Interviewer: The starting design is a nanobody against LYR motif-containing protein 9 from Echeneis naucrates, with each chain numbered sequentially.

Target: MSPLAGAQLIHTPVQLYRYLLRCCKLLPTPAMQHHYRHAIRQGYRSHSDEDDPERIQMIIQRAITDADWILDKVRMTSI

Starting nanobody: QVQLVESGGGLVQAGGSLRLSCAASGFDLSLYRVYWYRQAPGKEREWVAAIGSFLLVTEYADSVKGRFTISRDNAKNTVYLQMNSLKPEDTAVYYCYVDSDDGYWGQGTQVTVSA

Structure prediction before any mutation:
């Protein structure tokens, strides 16, 4: 599930942005943090035209699972 | 009807290249993280590469880093695996997998790399 507390409280794009930035700070190198910060910006740009509330919620949930996946890979890649 | 179809496999000499495609129908692939796995004869299925949905981050198994590139074209509802500098040990059936609630696998495409 999510690696950080408060993931189930995320319901808006602004809340998601804050959450993704918190996840980014947990990455072990500055290079990884820069890469994922760029990925965050690209994700928001690619969905900037989305106005369907149901699709916005799906995108938020998928972004949370992406962040969890990335953190899990960094921490526990051998499992 | 939900379906994933891999294509682009074949026979290639060592050092050659192939591009695999994983085309989805019946659902929007852009919402999902997509994985490539492979299974060689007599071995367990192993992860090869992954690409995120919202965070378009790519990850690779150590054995393929620098040689394989995963990408997606959401307009075509398709994910690709560009395989360069192929080796005989890359010989396997390659599968795409969509990380959805139900989990969907493709049928697989055979890649054979001759020495």
């Amino acid at each position: 599930m999510s690696p950080l507390a408060g993931a189930q409280l995320i319901h808006t794009p602004v809340q998601l942005y804050r959450y993704l930035l918190r996840c980014c700070k947990l990455l072990p190198t500055p290079a990884m943090q820069h890469h994922y910060r760029h990925a965050i910006r690209q994700g928001y740009r690619s969905h900037s035209d989305e106005d369907d509330p149901e699709r916005i919620q799906m995108i938020i949930q998928r972004a949370i699972t992406d962040a969890d996946w990335i953190l899990d890979k960094v921490r526990m890649t051998s499992i | 009807q939900v379906q994933l179809v891999e294509s682009g496999g074949g026979l290639v000499q060592a050092g050659g290249s192939l591009r695999l495609s994983c085309a989805a129908s019946g659902f929007d692939l852009s919402l999902y993280r997509v994985y490539w796995y492979r299974q060689a004869p007599g071995k367990e299925r192993e992860w090869v590469a992954a690409i995120g949905s919202f965070l378009l981050v790519t990850e690779y198994a150590d054995s393929v880093k620098g040689r394989f590139t995963i990408s997606r074209d959401n307009a075509k509802n398709t994910v690709y695996l560009q395989m360069n500098s192929l080796k005989p040990e890359d010989t396997a059936v390659y599968y795409c997998y969509v990380d959805s609630d139900d989990g969907y696998w493709g049928q697989g495409t055979q890649v054979t790399v001759s020495a």

How does it sit?

Designer: Against the target's helices, through CDR1 and CDR2. All structures and binding effects here are computed predictions, not laboratory measurements. In CDR2, Phe54 and Leu55 fill a largely hydrophobic patch that includes target Leu20, Ile40, Tyr44 and Ile59. Binder Arg33 and Ser53 both bond to target Asp66, and binder Asp28 pairs with target Arg55. Binder Arg33, Ala50 and Glu59 lie against target Trp69.

Interviewer: The first round changes glycine 52 to proline, in CDR2. What happens?

Designer: The variant is less likely to bind, by the model. Gly52 only grazes target Asp66 and Trp69, and with proline the nanobody cannot be placed reliably. Proline's ring restricts the backbone, which may distort the loop. The starting design remains the running best.

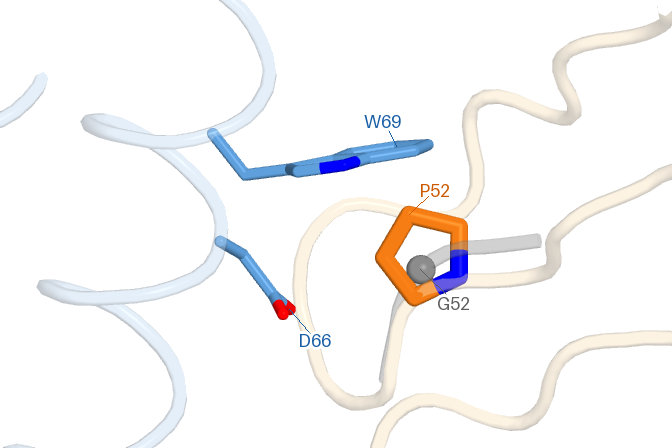
Glycine 52 to proline near target Asp66 and Trp69, with the old side chain gray, the new one orange and target residues blue. In every panel, a dashed line is a polar contact in that particular model; the discussion ignores those that don't recur across predictions.

Interviewer: What about serine 53 to alanine, phenylalanine 54 to isoleucine and leucine 55 to glycine together?

Designer: Predicted affinity decreases sharply, and no dependable binding arrangement emerges. The combination removes the hydroxyl that bonds to target Asp66 and shrinks both side chains in the hydrophobic patch. No single swap can be blamed, and all are dropped.

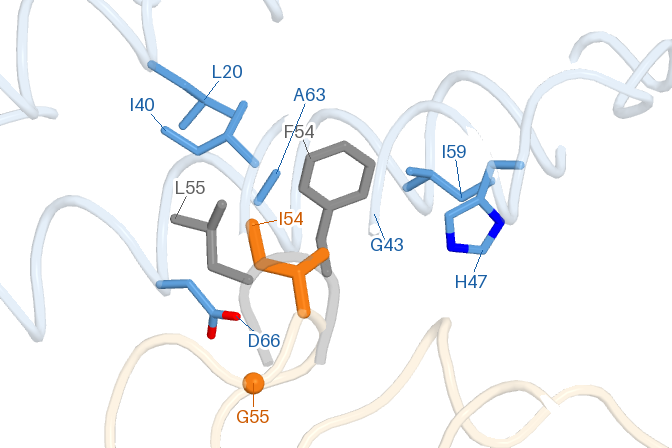
Phenylalanine 54 to isoleucine and leucine 55 to glycine, with target Leu20, Ile40, Ile59 and Asp66.

Interviewer: And glutamate 59 to tyrosine, further along CDR2?

Designer: That is predicted to improve binding, and it becomes the running best. Glutamate touches target Trp69, while tyrosine meets both Trp69 and Lys73. An aromatic ring probably suits the tryptophan and the lysine's hydrocarbon stem better than a carboxylate does.

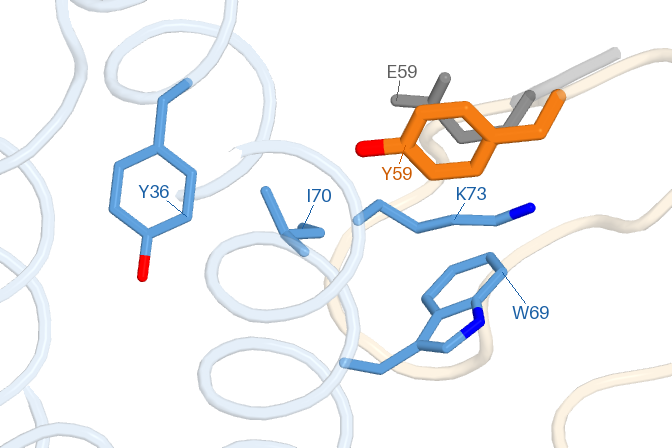
Glutamate 59 to tyrosine beside target Trp69, Ile70 and Lys73.

Interviewer: With that tyrosine in place, how does glycine 52 to valine fare?

Designer: It scores below the running best in the prediction, so glycine stays. Valine fits against target Asp66, Trp69 and Ile70, while binder Tyr35 gains contact with target Trp69 and binder Trp47 with target Lys73. But binder Leu55 loses touch with target Tyr36 and Asp66, including its backbone hydrogen bond. The added bulk may shift the loop at a net cost.

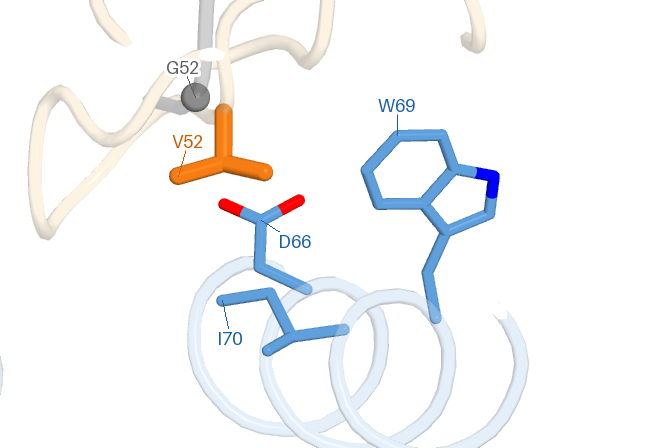
Glycine 52 to valine with target Asp66, Trp69 and Ile70.

Interviewer: What does serine 53 to asparagine do?

Designer: It is predicted to impair binding severely and is discarded. Ser53 hydrogen-bonds to target Asp66 through both backbone and side chain, whereas the asparagine variant has no trustworthy placement. Asparagine can donate hydrogen bonds too, so the likely problem is its size or geometry.

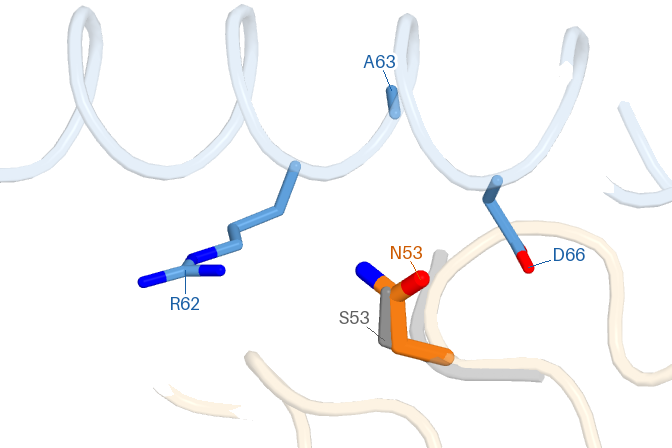
Serine 53 to asparagine near target Arg62, Ala63 and Asp66.

Interviewer: Next is leucine 56 to tyrosine, also in CDR2.

Designer: Predicted affinity decreases, so the running best is unchanged. Leucine just brushes target Ala39. Tyrosine hydrogen-bonds to target Ser46, and binder Phe54 picks up target Leu16. Those gains do not explain the decline.

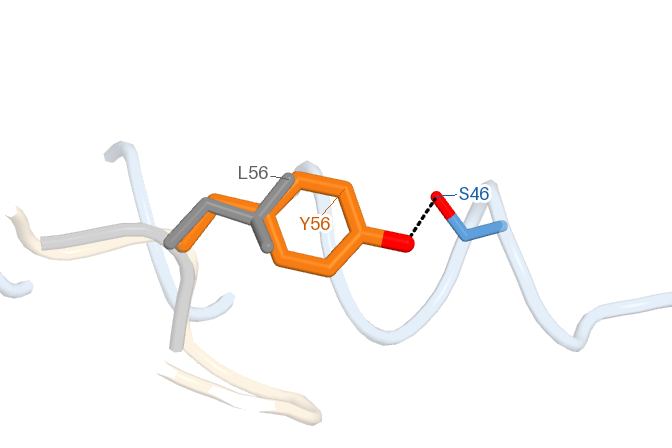
Leucine 56 to tyrosine with target Ser46.

Interviewer: In CDR1, what comes of arginine 33 to methionine?

Designer: The design is far less likely to bind, by the model, and arginine stays. Arg33 forms a salt bridge with target Asp66, hydrogen-bonds to the backbone of target Thr65 and lies along Trp69. With methionine, the complex is no longer predicted with confidence. A long nonpolar chain apparently cannot replace the charged, hydrogen-bonding tip.

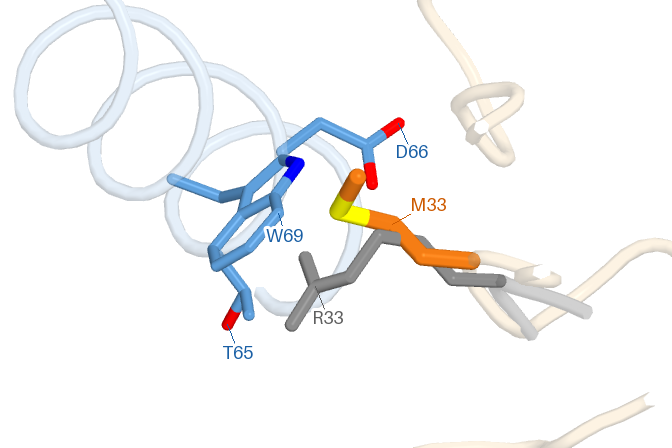
Arginine 33 to methionine beside target Thr65, Asp66 and Trp69.

Interviewer: And tyrosine 59 to leucine?

Designer: The modelled variant scores below the running best, so tyrosine is retained. Both residues touch target Trp69 and Lys73, so contacts alone do not separate them. Since tyrosine also beats glutamate, I infer that a broad, flat ring suits this surface.

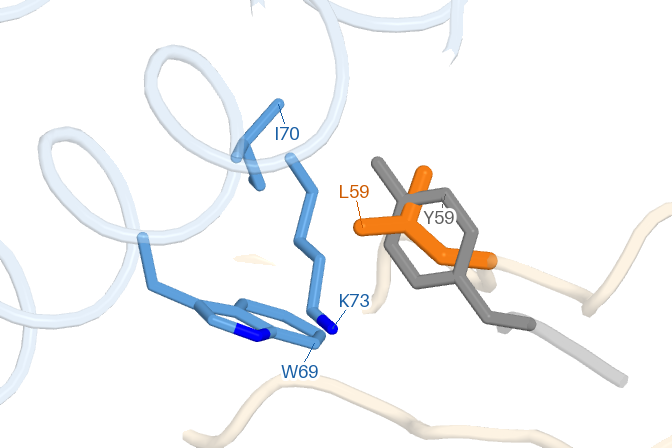
Tyrosine 59 to leucine with target Trp69, Ile70 and Lys73.

Interviewer: How about tyrosine 32 to tryptophan, in CDR1?

Designer: Predicted affinity increases, giving a new running best. Either ring rests against target Arg62, but tryptophan offers more surface, which may favor stacking with the arginine's positive charge. Neighboring binder Arg33 also gains a hydrogen bond to target Thr65.

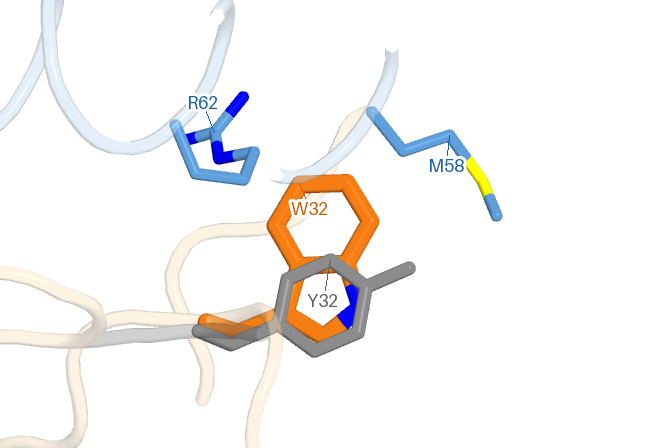
Tyrosine 32 to tryptophan near target Met58 and Arg62.

Interviewer: The next round combines glycine 52 to valine, valine 57 to leucine and, in CDR3, aspartate 102 to arginine. What is the result?

Designer: The combination is predicted to improve binding, and all three swaps carry forward. Val52 again meets target Asp66, Trp69 and Ile70. Position 57 moves from target Ile70 to His35, Tyr36 and Ala39, while position 102 has no lasting contact with either side chain.

Elsewhere, binder Tyr35 reaches target Trp69 and binder Trp47 reaches target Lys73. Binder Arg33 loses its hydrogen bonds to target Thr65, and binder Phe54 its backbone bond to target Asp66. Valine 52 alone was unfavorable earlier, so its surroundings seem to matter, but this round cannot apportion the credit.

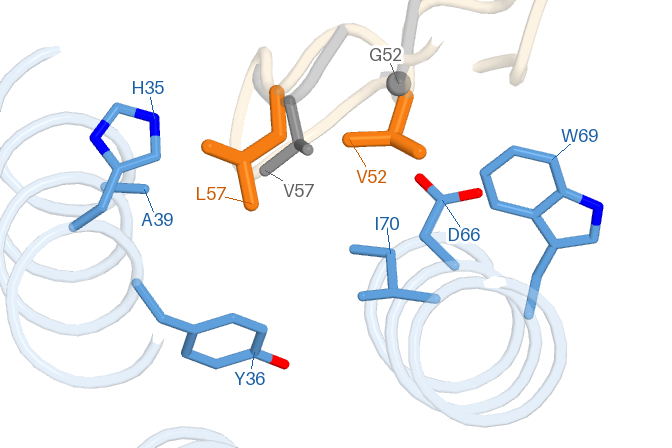
Valine 57 to leucine and glycine 52 to valine, with target His35, Tyr36, Ala39, Asp66, Trp69 and Ile70.

Interviewer: On that design, what about phenylalanine 54 to histidine?

Designer: Predicted affinity decreases steeply, and the swap is rejected. Phe54 sits in a pocket lined by target Leu20, Gly43, Tyr44, His47, Ile59 and Ala63. With histidine, the model finds no convincing fit. Its smaller, polar ring is probably a poor match for that mostly nonpolar lining.

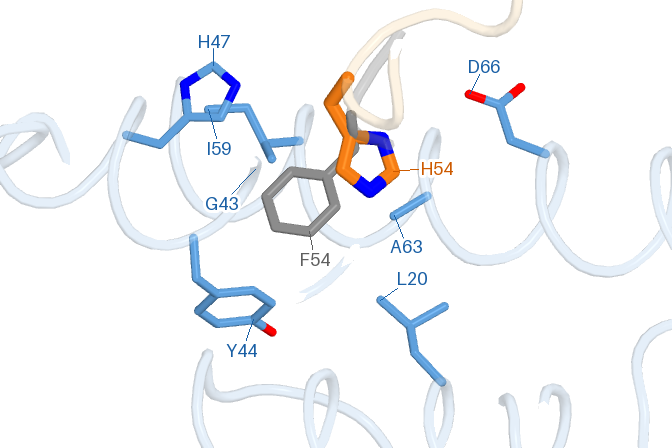
Phenylalanine 54 to histidine among target Leu20, Gly43, Tyr44, His47, Ile59 and Ala63.

Interviewer: What happens with valine 52 to glycine?

Designer: It scores far below the running best in the prediction, so valine stays. Glycine gives up target Trp69 and Ile70 and only skims Asp66. Binder Leu55 regains target Leu20 and Asp66, apparently without compensating. This isolates Val52 as important in the present design, perhaps because it fills space beside Ile70 that position 57 has left.

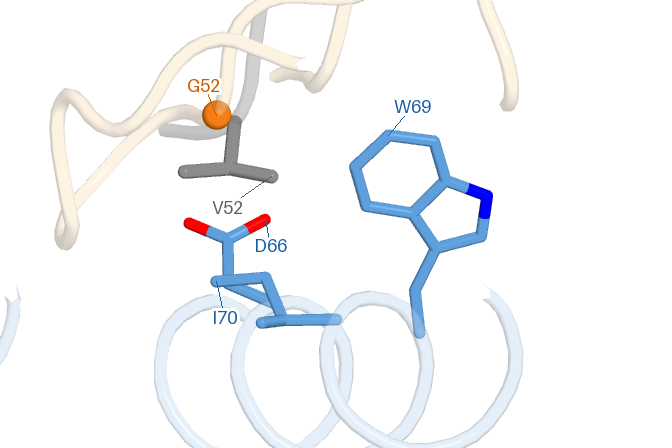
Valine 52 to glycine with target Asp66, Trp69 and Ile70.

Interviewer: And leucine 55 to glycine on its own?

Designer: That is predicted to impair binding greatly and is not kept. Leucine nestles against target Tyr36, Ala39 and Ile40, whereas glycine makes only glancing contact with Ala39, Gln42 and Gly43. Binder Phe54 recovers its backbone bond to target Asp66, but the lost hydrophobic contact probably matters more.

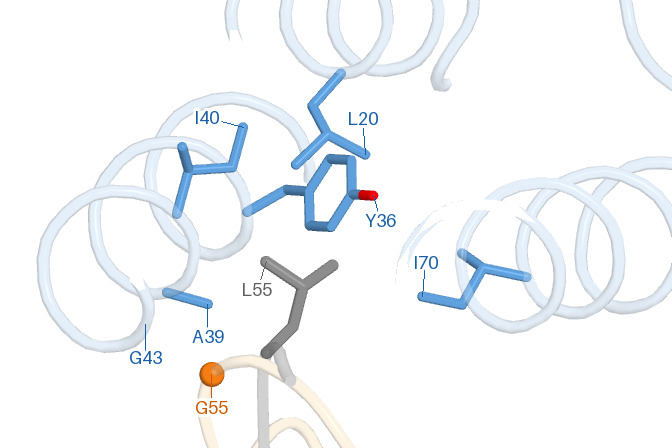
Leucine 55 to glycine near target Tyr36, Ala39, Ile40 and Gly43.

Interviewer: How does phenylalanine 54 to arginine fare?

Designer: By the model, it is much less likely to bind, so phenylalanine remains. No reliable arrangement is predicted. Occupying the pocket around target Leu20 and Ile59 would mean burying a charge, so, as with histidine, polarity is a plausible cause.

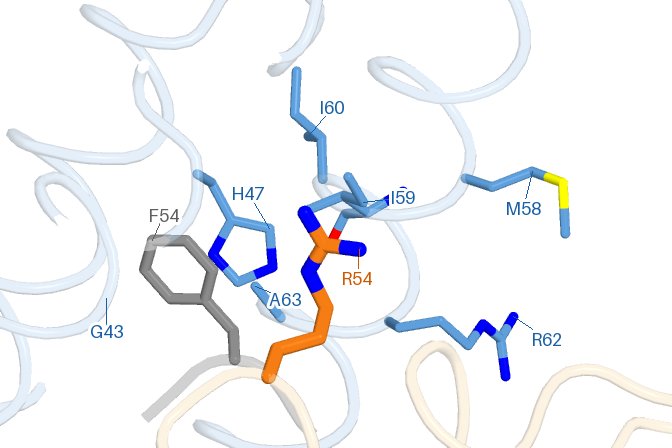
Phenylalanine 54 to arginine, laid onto the earlier design's pose, near target Gly43, His47, Ile59 and Ala63.

Interviewer: What about valine 52 to leucine?

Designer: Predicted affinity decreases, and valine is retained. Leucine touches the same target Asp66, Trp69 and Ile70, and binder Arg33 regains target Thr65. However, binder Phe54 loses target Leu20, and binder Leu57 loses target Tyr36. The longer side chain may nudge the loop out of its seat.

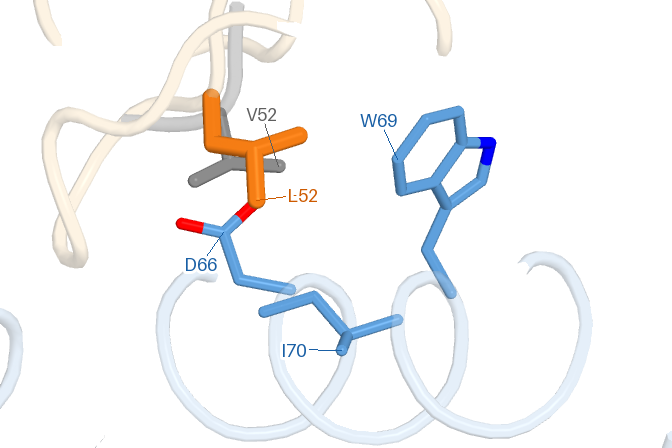
Valine 52 to leucine with target Asp66, Trp69 and Ile70.

Interviewer: Back in CDR1, what does aspartate 28 to arginine do?

Designer: It is predicted to impair binding heavily and is dropped. Asp28 forms a salt bridge with target Arg55, while arginine finds no stable partner. Replacing attraction with like charges is the probable cost, even though binder Phe54 regains its backbone bond to target Asp66.

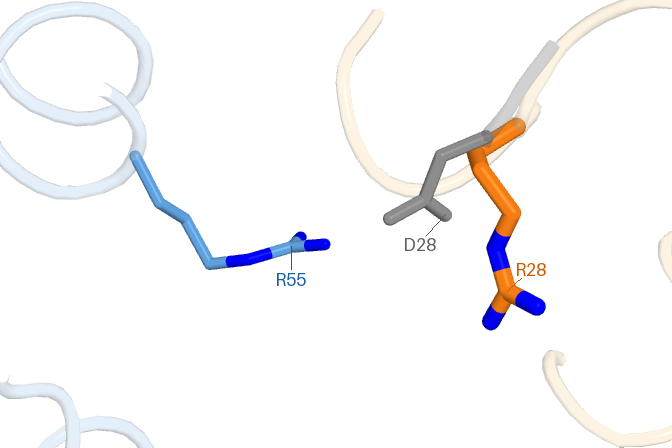
Aspartate 28 to arginine with target Arg55.

Interviewer: And leucine 56 to serine?

Designer: This variant is more likely to bind, by the model, and becomes the running best. Neither residue keeps contact with the target, so the interface offers no direct explanation. Given the tyrosine result, a small polar residue may suit this spot on the loop better than a bulky one.

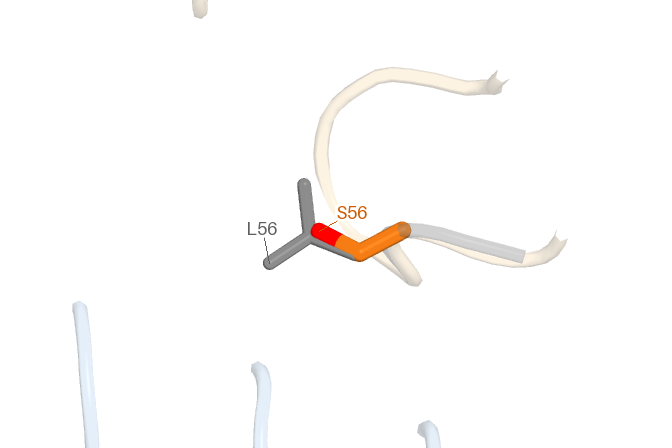
Leucine 56 to serine, with no target residue close enough to be drawn.

Interviewer: What comes of leucine 55 to phenylalanine?

Designer: The modelled design scores far below the running best, so leucine stays. Phenylalanine keeps target Tyr36, Ala39 and Ile40 and adds Leu20, Asp66, Ala67 and Ile70. Binder Phe54 regains its backbone bond to target Asp66, but binder Leu57 loses target Tyr36. The contacts do not readily explain so large a drop, though the ring may crowd a site that fits leucine.

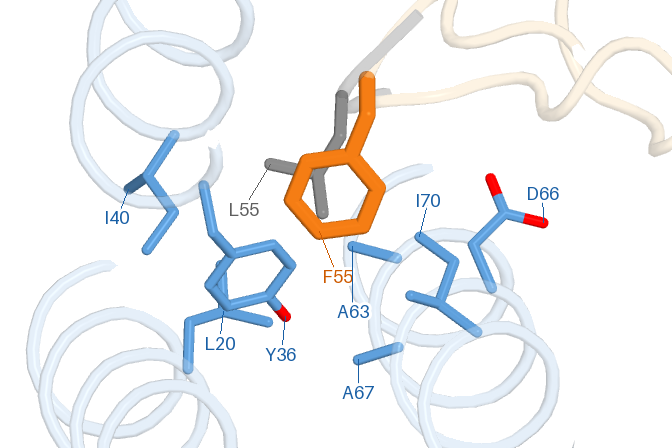
Leucine 55 to phenylalanine among target Leu20, Tyr36, Ile40, Asp66, Ala67 and Ile70.

Interviewer: Which design is best overall?

Designer: The one carrying Trp32, Val52, Ser56, Leu57, Tyr59 and Arg102. Its predicted affinity is far above the starting design's, and its interface is modelled with confidence.

Final nanobody: QVQLVESGGGLVQAGGSLRLSCAASGFDLSLWRVYWYRQAPGKEREWVAAIVSFLSLTYYADSVKGRFTISRDNAKNTVYLQMNSLKPEDTAVYYCYVDSDRGYWGQGTQVTVSA

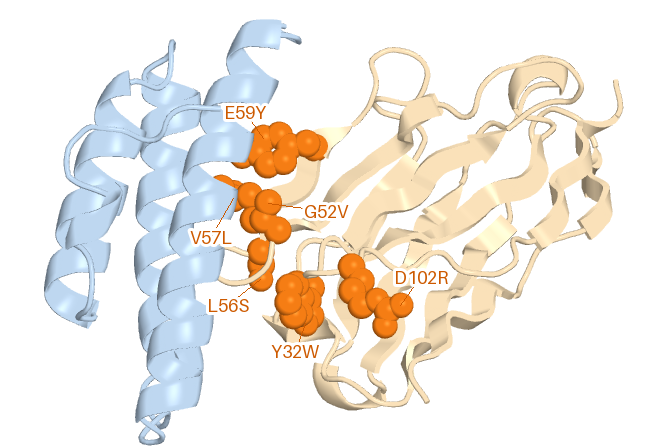
The whole final complex, with the target pale blue, the binder pale orange and side chains that differ from the start as orange spheres.

Interviewer: So what does this target want from a binder?

Designer: The predictions favor a closely fitted hydrophobic CDR2. Binder Phe54 supplies a nonpolar ring for the pocket around target Leu20, Tyr44 and Ile59, and Leu55 a medium aliphatic chain against target Tyr36, Ala39 and Ile40. Compact Val52 is favored beside target Trp69 and Ile70 in the design that also has Leu57 and Arg102, though neither of those is tested alone.

Around that core, they favor an acid at binder position 28 for target Arg55, and Arg33 and Ser53 for target Asp66. Large aromatics do well at binder position 32 against target Arg62 and at 59 against target Trp69, while position 56 does best with small, polar serine.

They disfavor polar or charged side chains at binder position 54, glycine or phenylalanine at 55, proline or leucine at 52, asparagine at 53, and losing either salt bridge. Extra contacts are no guarantee of better predicted binding, especially when a bulkier residue costs its neighbors their own.